# Editing a minibinder against a Terriglobus response regulator receiver domain

The target is a response regulator receiver domain-containing protein from Terriglobus.

Target sequence: MKAYNVLVIDDNRARCQGLAELLTLQGFEAYAEFGGTEGIARARSLRPDAVLLDLHMPDMDGVEVMTMLRDDPSMQSVAIILLTAEGSPVSTHGSDAFLTFPFETTTLTSVLLGCIMRRKQTK

Starting binder sequence: MKIETIEVKNKSGEPVDVVIVTDEKKGTVEIYLAMDGFDSSDDAYEAGKKIHAEVKKEKPDAKVTLVGADINPNQ

The two are predicted to dock like this:
Amino acid sequence: MKAYNVLVIDDNRARCQGLAELLTLQGFEAYAEFGGTEGIARARSLRPDAVLLDLHMPDMDGVEVMTMLRDDPSMQSVAIILLTAEGSPVSTHGSDAFLTFPFETTTLTSVLLGCIMRRKQTK
Amino acid sequence: MKIETIEVKNKSGEPVDVVIVTDEKKGTVEIYLAMDGFDSSDDAYEAGKKIHAEVKKEKPDAKVTLVGADINPNQ
């Protein structure tokens, strides 16, 4: 059986690595990238089943990263799940889902699987 | 664990159900926004933020999560 590939993009290294480790324990193949530019490049080479995108990256707005991924024809099968902090004024446009911190592990994995499966059924 | 459904109105004035799941043992509240019922994911997020604020007023120590899913972008 193949595990789903998930790319976590978040400039907070501890949070990014922690999420990737958590997803690995849940049976995903998880990868961490700590910047928007590196994240976009990795998404294009890996073509993951999903991207978990943090909207608080100081070097690149997460909305910009989401827009670049959605505008890329090769990335249309990739589910994009936005992670945001409580009270953040962000746009969720173009994403498949959003969750706010803090969240339960089971909530994250349920949303992730649902979004991945829906993208696969649509194409 | 307690599951509640409340009704809000979307931007077009139509009713949308929001599901609130409270787990007293974990101290968590999850607010599920079925984004298909809202005019956009941003409208769902804004409605969710209002509910989040009300929950935090009543339960300031609770860990409150907004969960929105954009499952059906088009047919």
């Amino acid at each position: 059986m193949k595990a789903y590939n998930v790319l976590v993009i978040d400039d907070n290294r501890a949070r990014c690595q922690g999420l990737a480790e958590l997803l690995t324990l849940q049976g995903f193949e998880a990868y961490a990238e700590f910047g928007g530019t590196e994240g976009i490049a990795r998404a294009r080479s890996l073509r993951p089943d999903a991207v978990l995108l943090d909207l608080h990256m100081p070097d690149m707005d997460g909305v910009e990263v989401m827009t670049m991924l959605r505008d890329d024809p090769s990335m249309q099968s990739v589910a994009i799940i936005l992670l945001t902090a409580e009270g953040s004024p962000v746009s969720t446009h173009g994403s498949d889902a959003f969750l706010t911190f803090p969240f339960e592990t089971t909530t994250l994995t349920s949303v992730l699987l649902g979004c991945i499966m829906r993208r696969k059924q649509t194409k | 664990m307690k599951i509640e459904t409340i009704e809000v109105k979307n931007k077009s004035g139509e009713p949308v159900d929001v599901v609130i799941v409270t787990d007293e043992k974990k101290g968590t509240v999850e607010i599920y926004l079925a984004m298909d019922g809202f005019d956009s994911s941003d409208d769902a997020y804004e409605a969710g933020k209002k509910i989040h604020a009300e929950v935090k007023k009543e339960k300031p120590d609770a860990k409150v999560t907004l969960v929105g899913a954009d499952i059906n972008p088009n047919q």

All structures and binding effects described here are computed predictions, not laboratory measurements.

## 1. E30D, Y32Q, S41H and K56G

In the starting binder, our first parent, strand residue Glu30 hydrogen-bonds to the target's Thr107, which Tyr32 only grazes. Binder Ser41, on the helix, hydrogen-bonds to target Thr92, while Lys56 has no lasting contact.

With these edits, the complex is predicted to form far less readily, and the mutant has no reliable docked position. Disturbing polar contacts at both sites may be costly, but no single edit can be blamed.

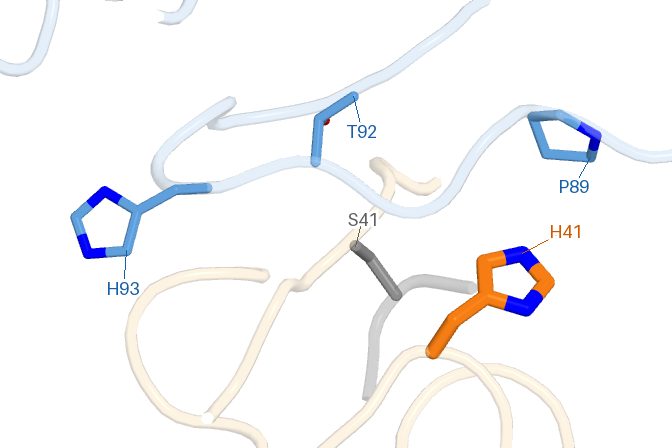
S41H near target Pro89, Thr92 and His93, with the old side chain gray, the new one orange and target residues blue. Here and below, any dashes link polar atoms that lie close in one sampled model; some don't hold up in repeat predictions, and the text doesn't count them.

## 2. V67T

Val67, on the binder's fourth strand, lightly touches target Phe98, Thr107 and Val111.

With V67T, the binder is predicted to grip the target far worse, and no clear docking emerges. Threonine is nearly valine's shape but swaps a methyl for a hydroxyl, so the likely problem is polarity in a largely greasy spot.

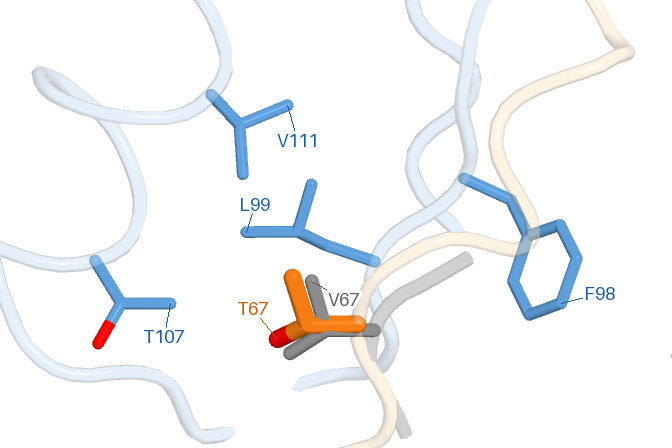
V67T laid onto the parent's pose, near target Phe98, Leu99, Thr107 and Val111.

## 3. K26Y, S41A, D42E and A44K

Binder Ser41 and Asp42 hydrogen-bond to the target loop at Ser91 and Thr92. The binder's Lys26 brushes target Glu104, and its Ala44 brushes Phe98.

The model suggests this mutant binds far less strongly, and cannot place it with confidence. Losing the serine hydroxyl or putting a charge beside the target's Phe98 could each contribute.

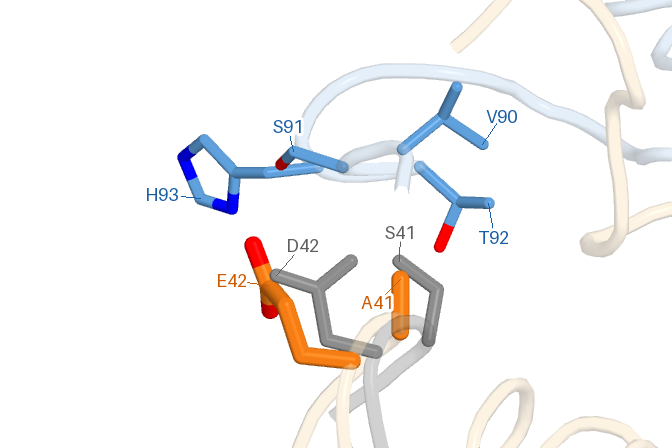
D42E and S41A laid onto the parent's pose, near target Val90, Ser91, Thr92 and His93.

## 4. V67N

This edit puts an amide in place of binder Val67, which skims target Phe98, Thr107 and Val111.

Predicted binding trails the parent's by a wide margin, with no settled placement. A second polar replacement faring so poorly suggests that this position needs a nonpolar side chain, however light its contacts look.

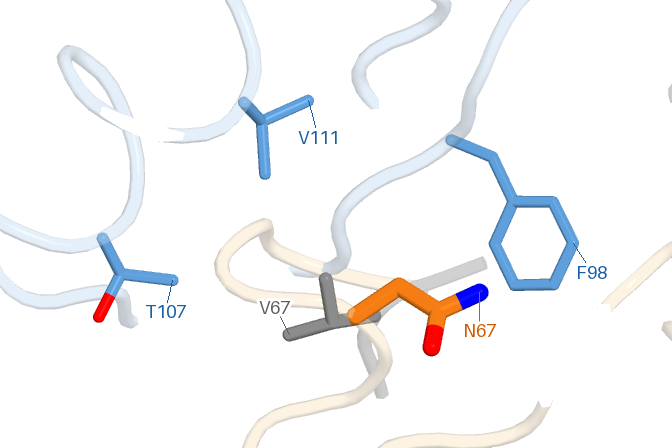
V67N laid onto the parent's pose, near target Phe98, Thr107 and Val111.

## 5. E30D, Y45L, K49H and K63D

Binder Tyr45 rests against target Thr84, Val90 and Phe98 and hydrogen-bonds to the backbone of Ser88, which binder Lys49 grazes. The binder's Glu30 bonds to target Thr107, and its Lys63 lies on Pro102.

This mutant is expected to bind far less avidly than the parent, and its docking is unresolved. Leucine lacks tyrosine's ring and hydroxyl, and Asp63 may be repelled by target Glu104, though neither edit is tested alone.

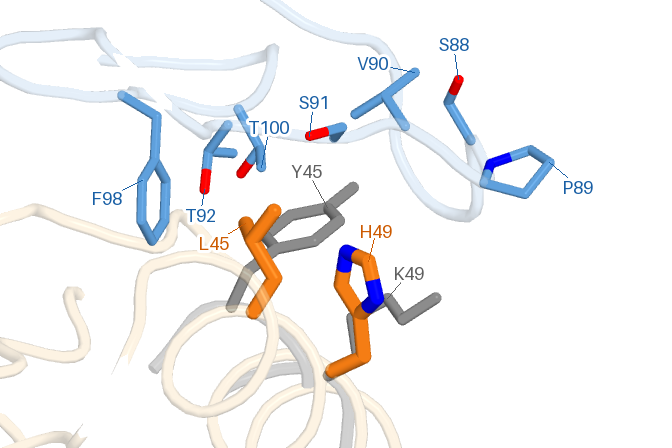
Y45L and K49H laid onto the parent's pose, near target Ser88, Pro89, Val90, Thr92 and Phe98.

## 6. K63R, L66I, G68R and N72F

Binder Leu66 and Gly68 pair backbone to backbone with target Thr100 and Phe98, joining a strand from each protein. Binder Lys63 contacts target Pro102, and Asn72 has no regular partner.

If the binder takes these edits, the complex is predicted to form far less readily, with no dependable geometry. G68R is a plausible culprit, since a large side chain replacing glycine could push the paired strands apart.

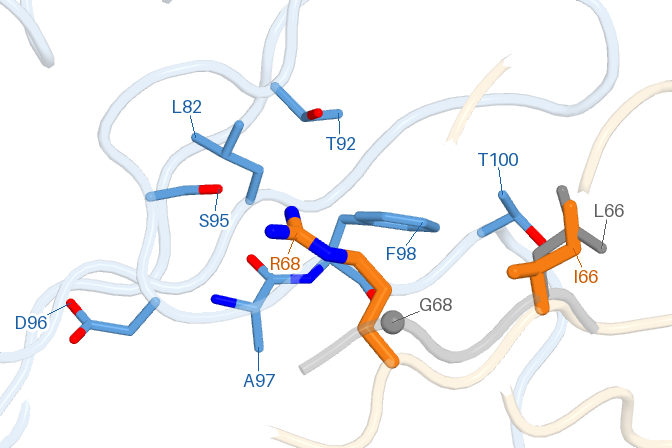
L66I and G68R laid onto the parent's pose, near target Asp96, Ala97, Phe98 and Thr100.

## 7. D70N

Binder Asp70 sits in the loop just past the fourth strand and makes no sustained target contact.

With D70N, the binder is predicted to grip the target better, and this mutant becomes the parent. Asn70 pairs its backbone with target Asp96, extending the strand pairing, and also contacts Arg118. Binder Asp36 gains a salt bridge to that arginine, while Leu33 leaves target Phe98 and some bonds to Thr92 lapse. Removing a negative charge probably lets the loop approach the acidic Asp96.

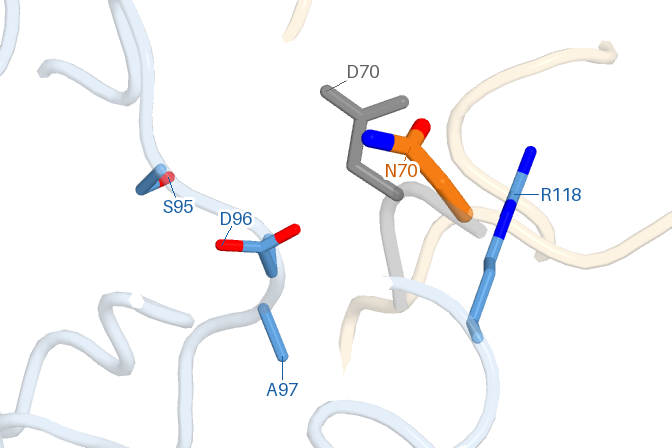
D70N near target Ser95, Asp96, Ala97 and Arg118.

## 8. E30N, D36S and L66I

Binder Glu30 both bonds to and presses on target Thr107, Asp36 forms the salt bridge to Arg118, and Leu66 pairs with Thr100.

This mutant probably binds less strongly in the model, so the parent stays. Binder Asn30 keeps the hydrogen bond but not the packing, and Ser36 loses the salt bridge. Those losses seem to outweigh the contact Ile66 adds with target Phe98.

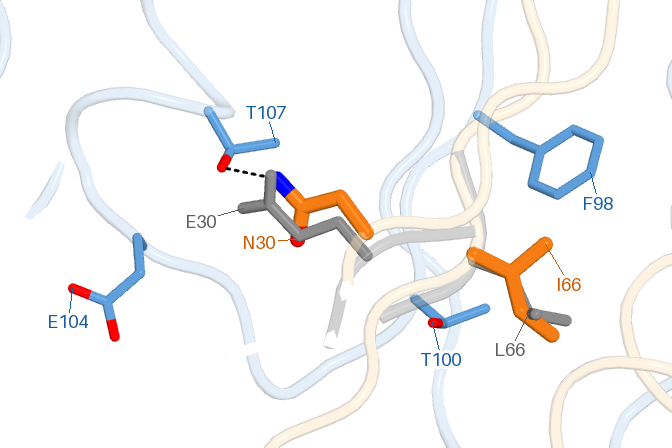
L66I and E30N near target Phe98, Thr100, Glu104 and Thr107.

## 9. Y32F, M35V and T65I

Binder Tyr32 grazes target Thr107, and Met35 lies against Phe98. Binder Thr65 hydrogen-bonds to the backbone of target Pro102 and touches Phe103.

Computed binding falls short of the parent's. Binder Phe32 now packs on target Thr107, but Val35 no longer reaches Phe98, and Ile65 touches Pro102 and Phe103 without the hydrogen bond. Either loss could explain the decline.

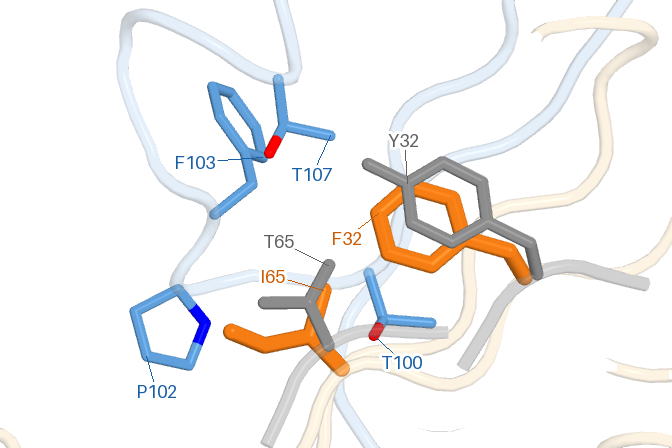
T65I and Y32F near target Thr100, Pro102, Phe103 and Thr107.

## 10. K49Q, E54A, L66I and V67I

The binder's helix residues Lys49 and Glu54 have no steady partners in this parent. Its Leu66 pairs with target Thr100, and Val67 skims Phe98, Thr107 and Val111.

This mutant is expected to bind more avidly and becomes the parent. Binder Ile66 keeps the pairing and adds target Phe98, while Ile67 settles against Leu99 and Thr107. Binder Gln49 only brushes the target, and Ala54 stays clear. Fuller nonpolar packing along the strand is the likely benefit, though L66I also appeared in weaker mutants and no edit is isolated.

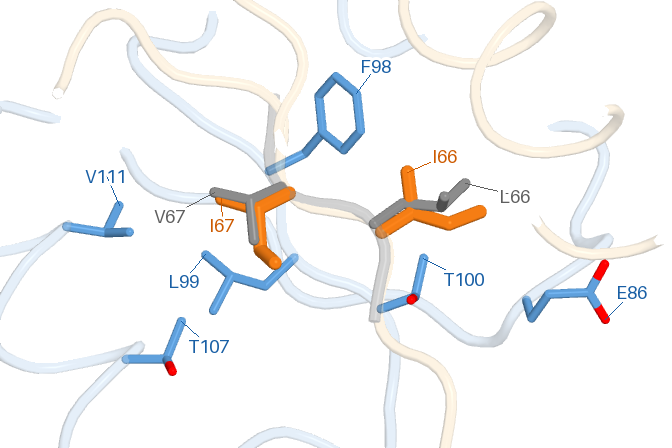
L66I and V67I near target Phe98, Leu99, Thr100, Thr107 and Val111.

## 11. A44I, A69L and I71L

Binder Ala44 just reaches target Phe98, Ala69 brushes Asp96 and Ala97, and Ile71 rests on Gly114.

With these edits, the complex is predicted to form more readily, and all are carried into the new parent. Binder Ile44 packs against target Phe98 and Leu69 against Val111, whereas Leu71 merely grazes Arg118. Binder Tyr45 and Pro73 gain contacts, and the salt bridge from Lys26 to target Glu104 disappears. The larger side chains probably fill space the alanines left beside hydrophobic target residues.

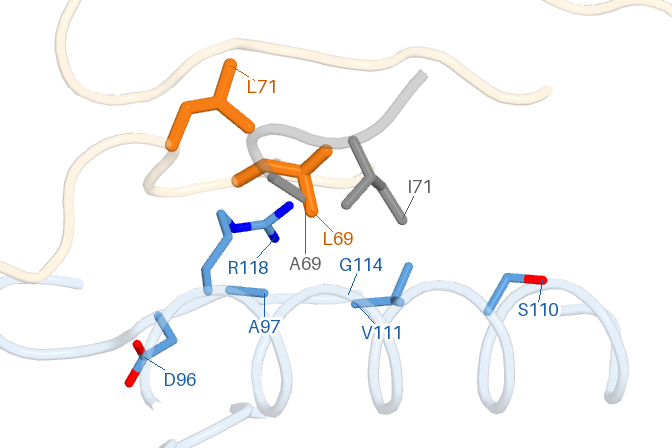
A69L and I71L near target Asp96, Ala97, Val111, Gly114 and Arg118.

## 12. T65Y, I67Y and N74Q

Binder Thr65 bonds to the backbone of target Pro102, Ile67 sits against Leu99 and Thr107, and Asn74 brushes Arg118.

With these edits, the predicted grip is far worse, and the binder finds no convincing position. The tyrosines may be too bulky for the closely paired strands.

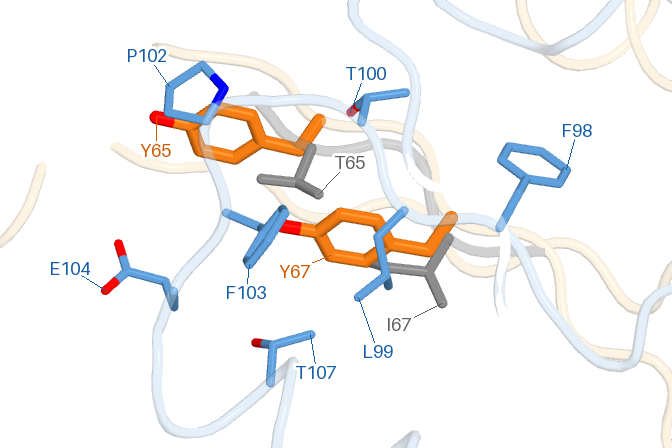
I67Y and T65Y near target Leu99, Thr100, Pro102, Phe103 and Thr107.

## 13. E30S, M35R and N70H

Binder Glu30 bonds to target Thr107, Met35 leans on Phe98, and Asn70 pairs with Asp96.

The model has this mutant binding far less strongly. Binder Ser30 loses the hydrogen bond, and Arg35 abandons target Phe98 for a glancing touch on Thr92. Binder His70 keeps the pairing and adds a bond to target Ser95, so the visible losses point to the other edits.

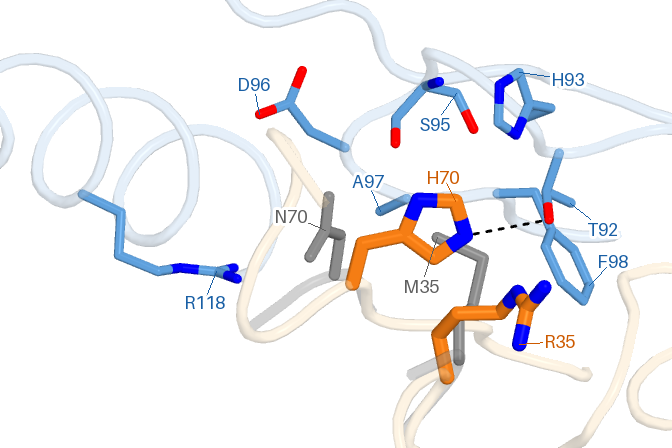
N70H and M35R near target Thr92, Ser95, Asp96, Phe98 and Arg118.

## 14. T65M

Binder Thr65 offers its hydroxyl to the backbone of target Pro102 while touching Phe103.

Predicted binding lags far behind the parent's. Met65 packs against target Pro102, Phe103 and Glu104 but cannot make that hydrogen bond, and neighboring binder Ile66 loses its packing on Thr100. This lone edit suggests that a small, hydrogen-bonding side chain matters more here than extra contact.

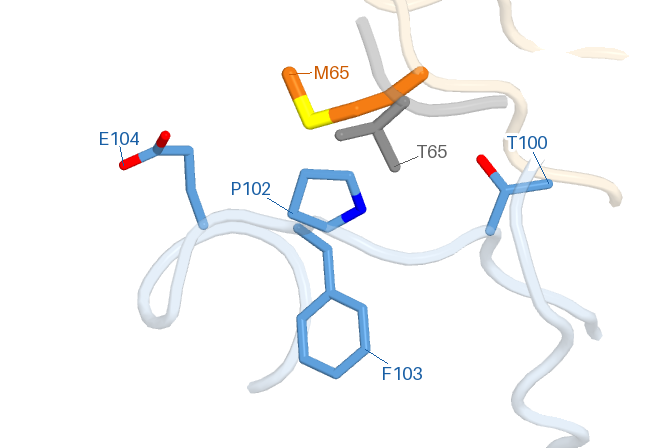
T65M near target Thr100, Pro102, Phe103 and Glu104.

## 15. E30F, Y45F, T65L and N70E

Binder Tyr45 now bonds to the backbone of target Gly87 and lies along Gly87 to Pro89. The binder's Glu30, Thr65 and Asn70 bond to target Thr107, Pro102 and Asp96, respectively.

This mutant is expected to bind far less avidly, and the model cannot settle on a complex. The edits strip away hydrogen-bonding groups and return a negative charge near target Asp96, any of which could hurt.

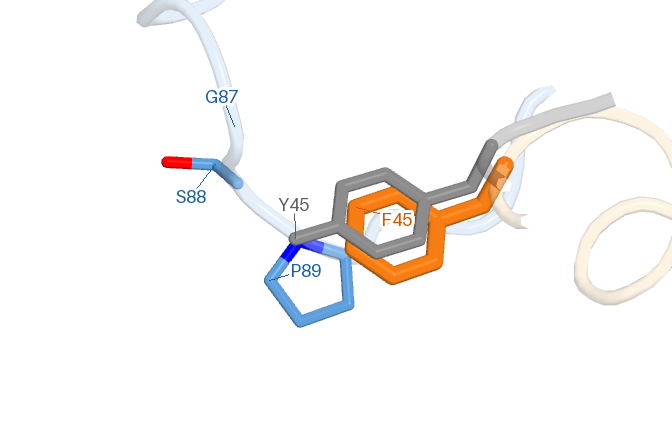
Y45F near target Gly87, Ser88 and Pro89.

## 16. M35H, S41Y, I67W and G68W

Binder Met35 and Gly68 meet target Phe98, by side chain and backbone respectively. Binder Ser41 bonds to target Thr92, and Ile67 contacts Leu99 and Thr107.

If the binder undergoes these edits, the complex is predicted to form far less readily, with no trustworthy docking. Adjacent tryptophans probably overcrowd the strand pairing, although the other edits may contribute.

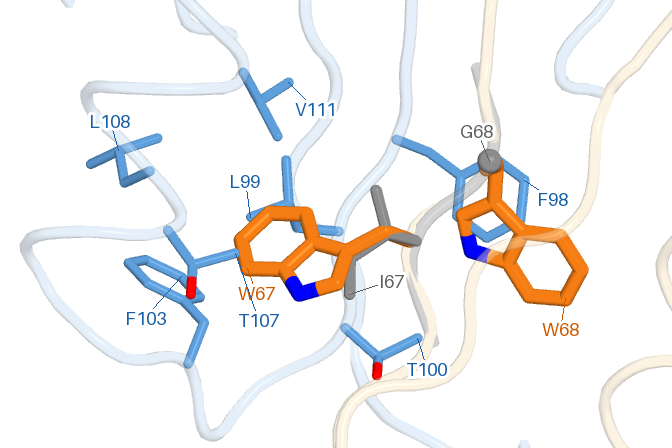
I67W and G68W laid onto the parent's pose, near target Phe98, Leu99, Thr100, Thr107 and Val111.

## 17. D43E, H52R, I67V and L69I

Binder Asp43 has no steady contact, and His52 rests on target Glu86. The binder's Ile67 packs against target Leu99 and Thr107, and its Leu69 against Val111.

With these edits, the predicted grip is about the same, so the parent is kept. Binder Arg52 gains a salt bridge to target Glu86, and Glu43 stays clear. Binder Val67 retains only Leu99, and Ile69 slips off Val111. The gains and losses may simply cancel.

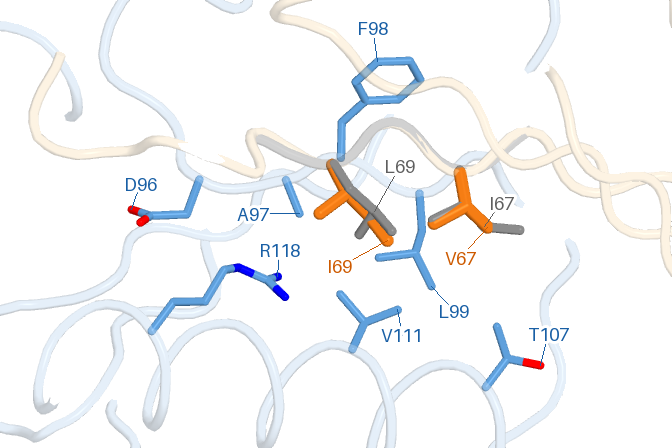
I67V and L69I near target Asp96, Ala97, Leu99, Thr107, Val111 and Arg118.

## What this target wants from a binder

The best design is mutant 11, which carries A44I, K49Q, E54A, L66I, V67I, A69L, D70N and I71L. It is predicted to bind far better than the starting binder, with a confidently modelled interface.

Final binder sequence: MKIETIEVKNKSGEPVDVVIVTDEKKGTVEIYLAMDGFDSSDDIYEAGQKIHAAVKKEKPDAKVTIIGLNLNPNQ

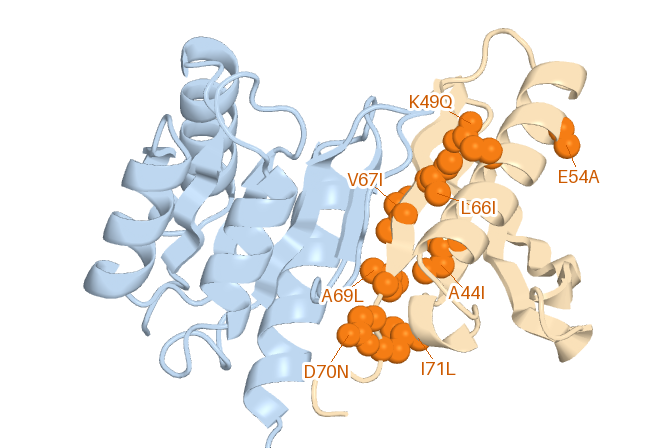
The whole final complex, with the target pale blue, the binder pale orange and side chains that differ from the start as orange spheres.

The predictions favor a binder strand that pairs with the target's edge, with binder Ile66, Gly68 and Asn70 bonding through their backbones to target Thr100, Phe98 and Asp96. Single edits give the firmest side-chain guidance: threonine at binder position 65 for the backbone of target Pro102, a nonpolar residue such as valine or isoleucine at 67, and neutral asparagine over aspartate at 70.

Combined edits suggest covering target Phe98 with binder Met35, Ile44 and Ile66, and reaching target Val111 with Leu69. Around that patch, they favor keeping the hydrogen bonds from binder Glu30 to target Thr107, Ser41 to Thr92, and Tyr45 to the Gly87 backbone.

The predictions argue against polar side chains at binder position 67, an acid at 70, and trading the hydroxyl at 65 for greasy bulk. With less certainty, they also disfavor large rings at 67 and bulky replacements for Gly68.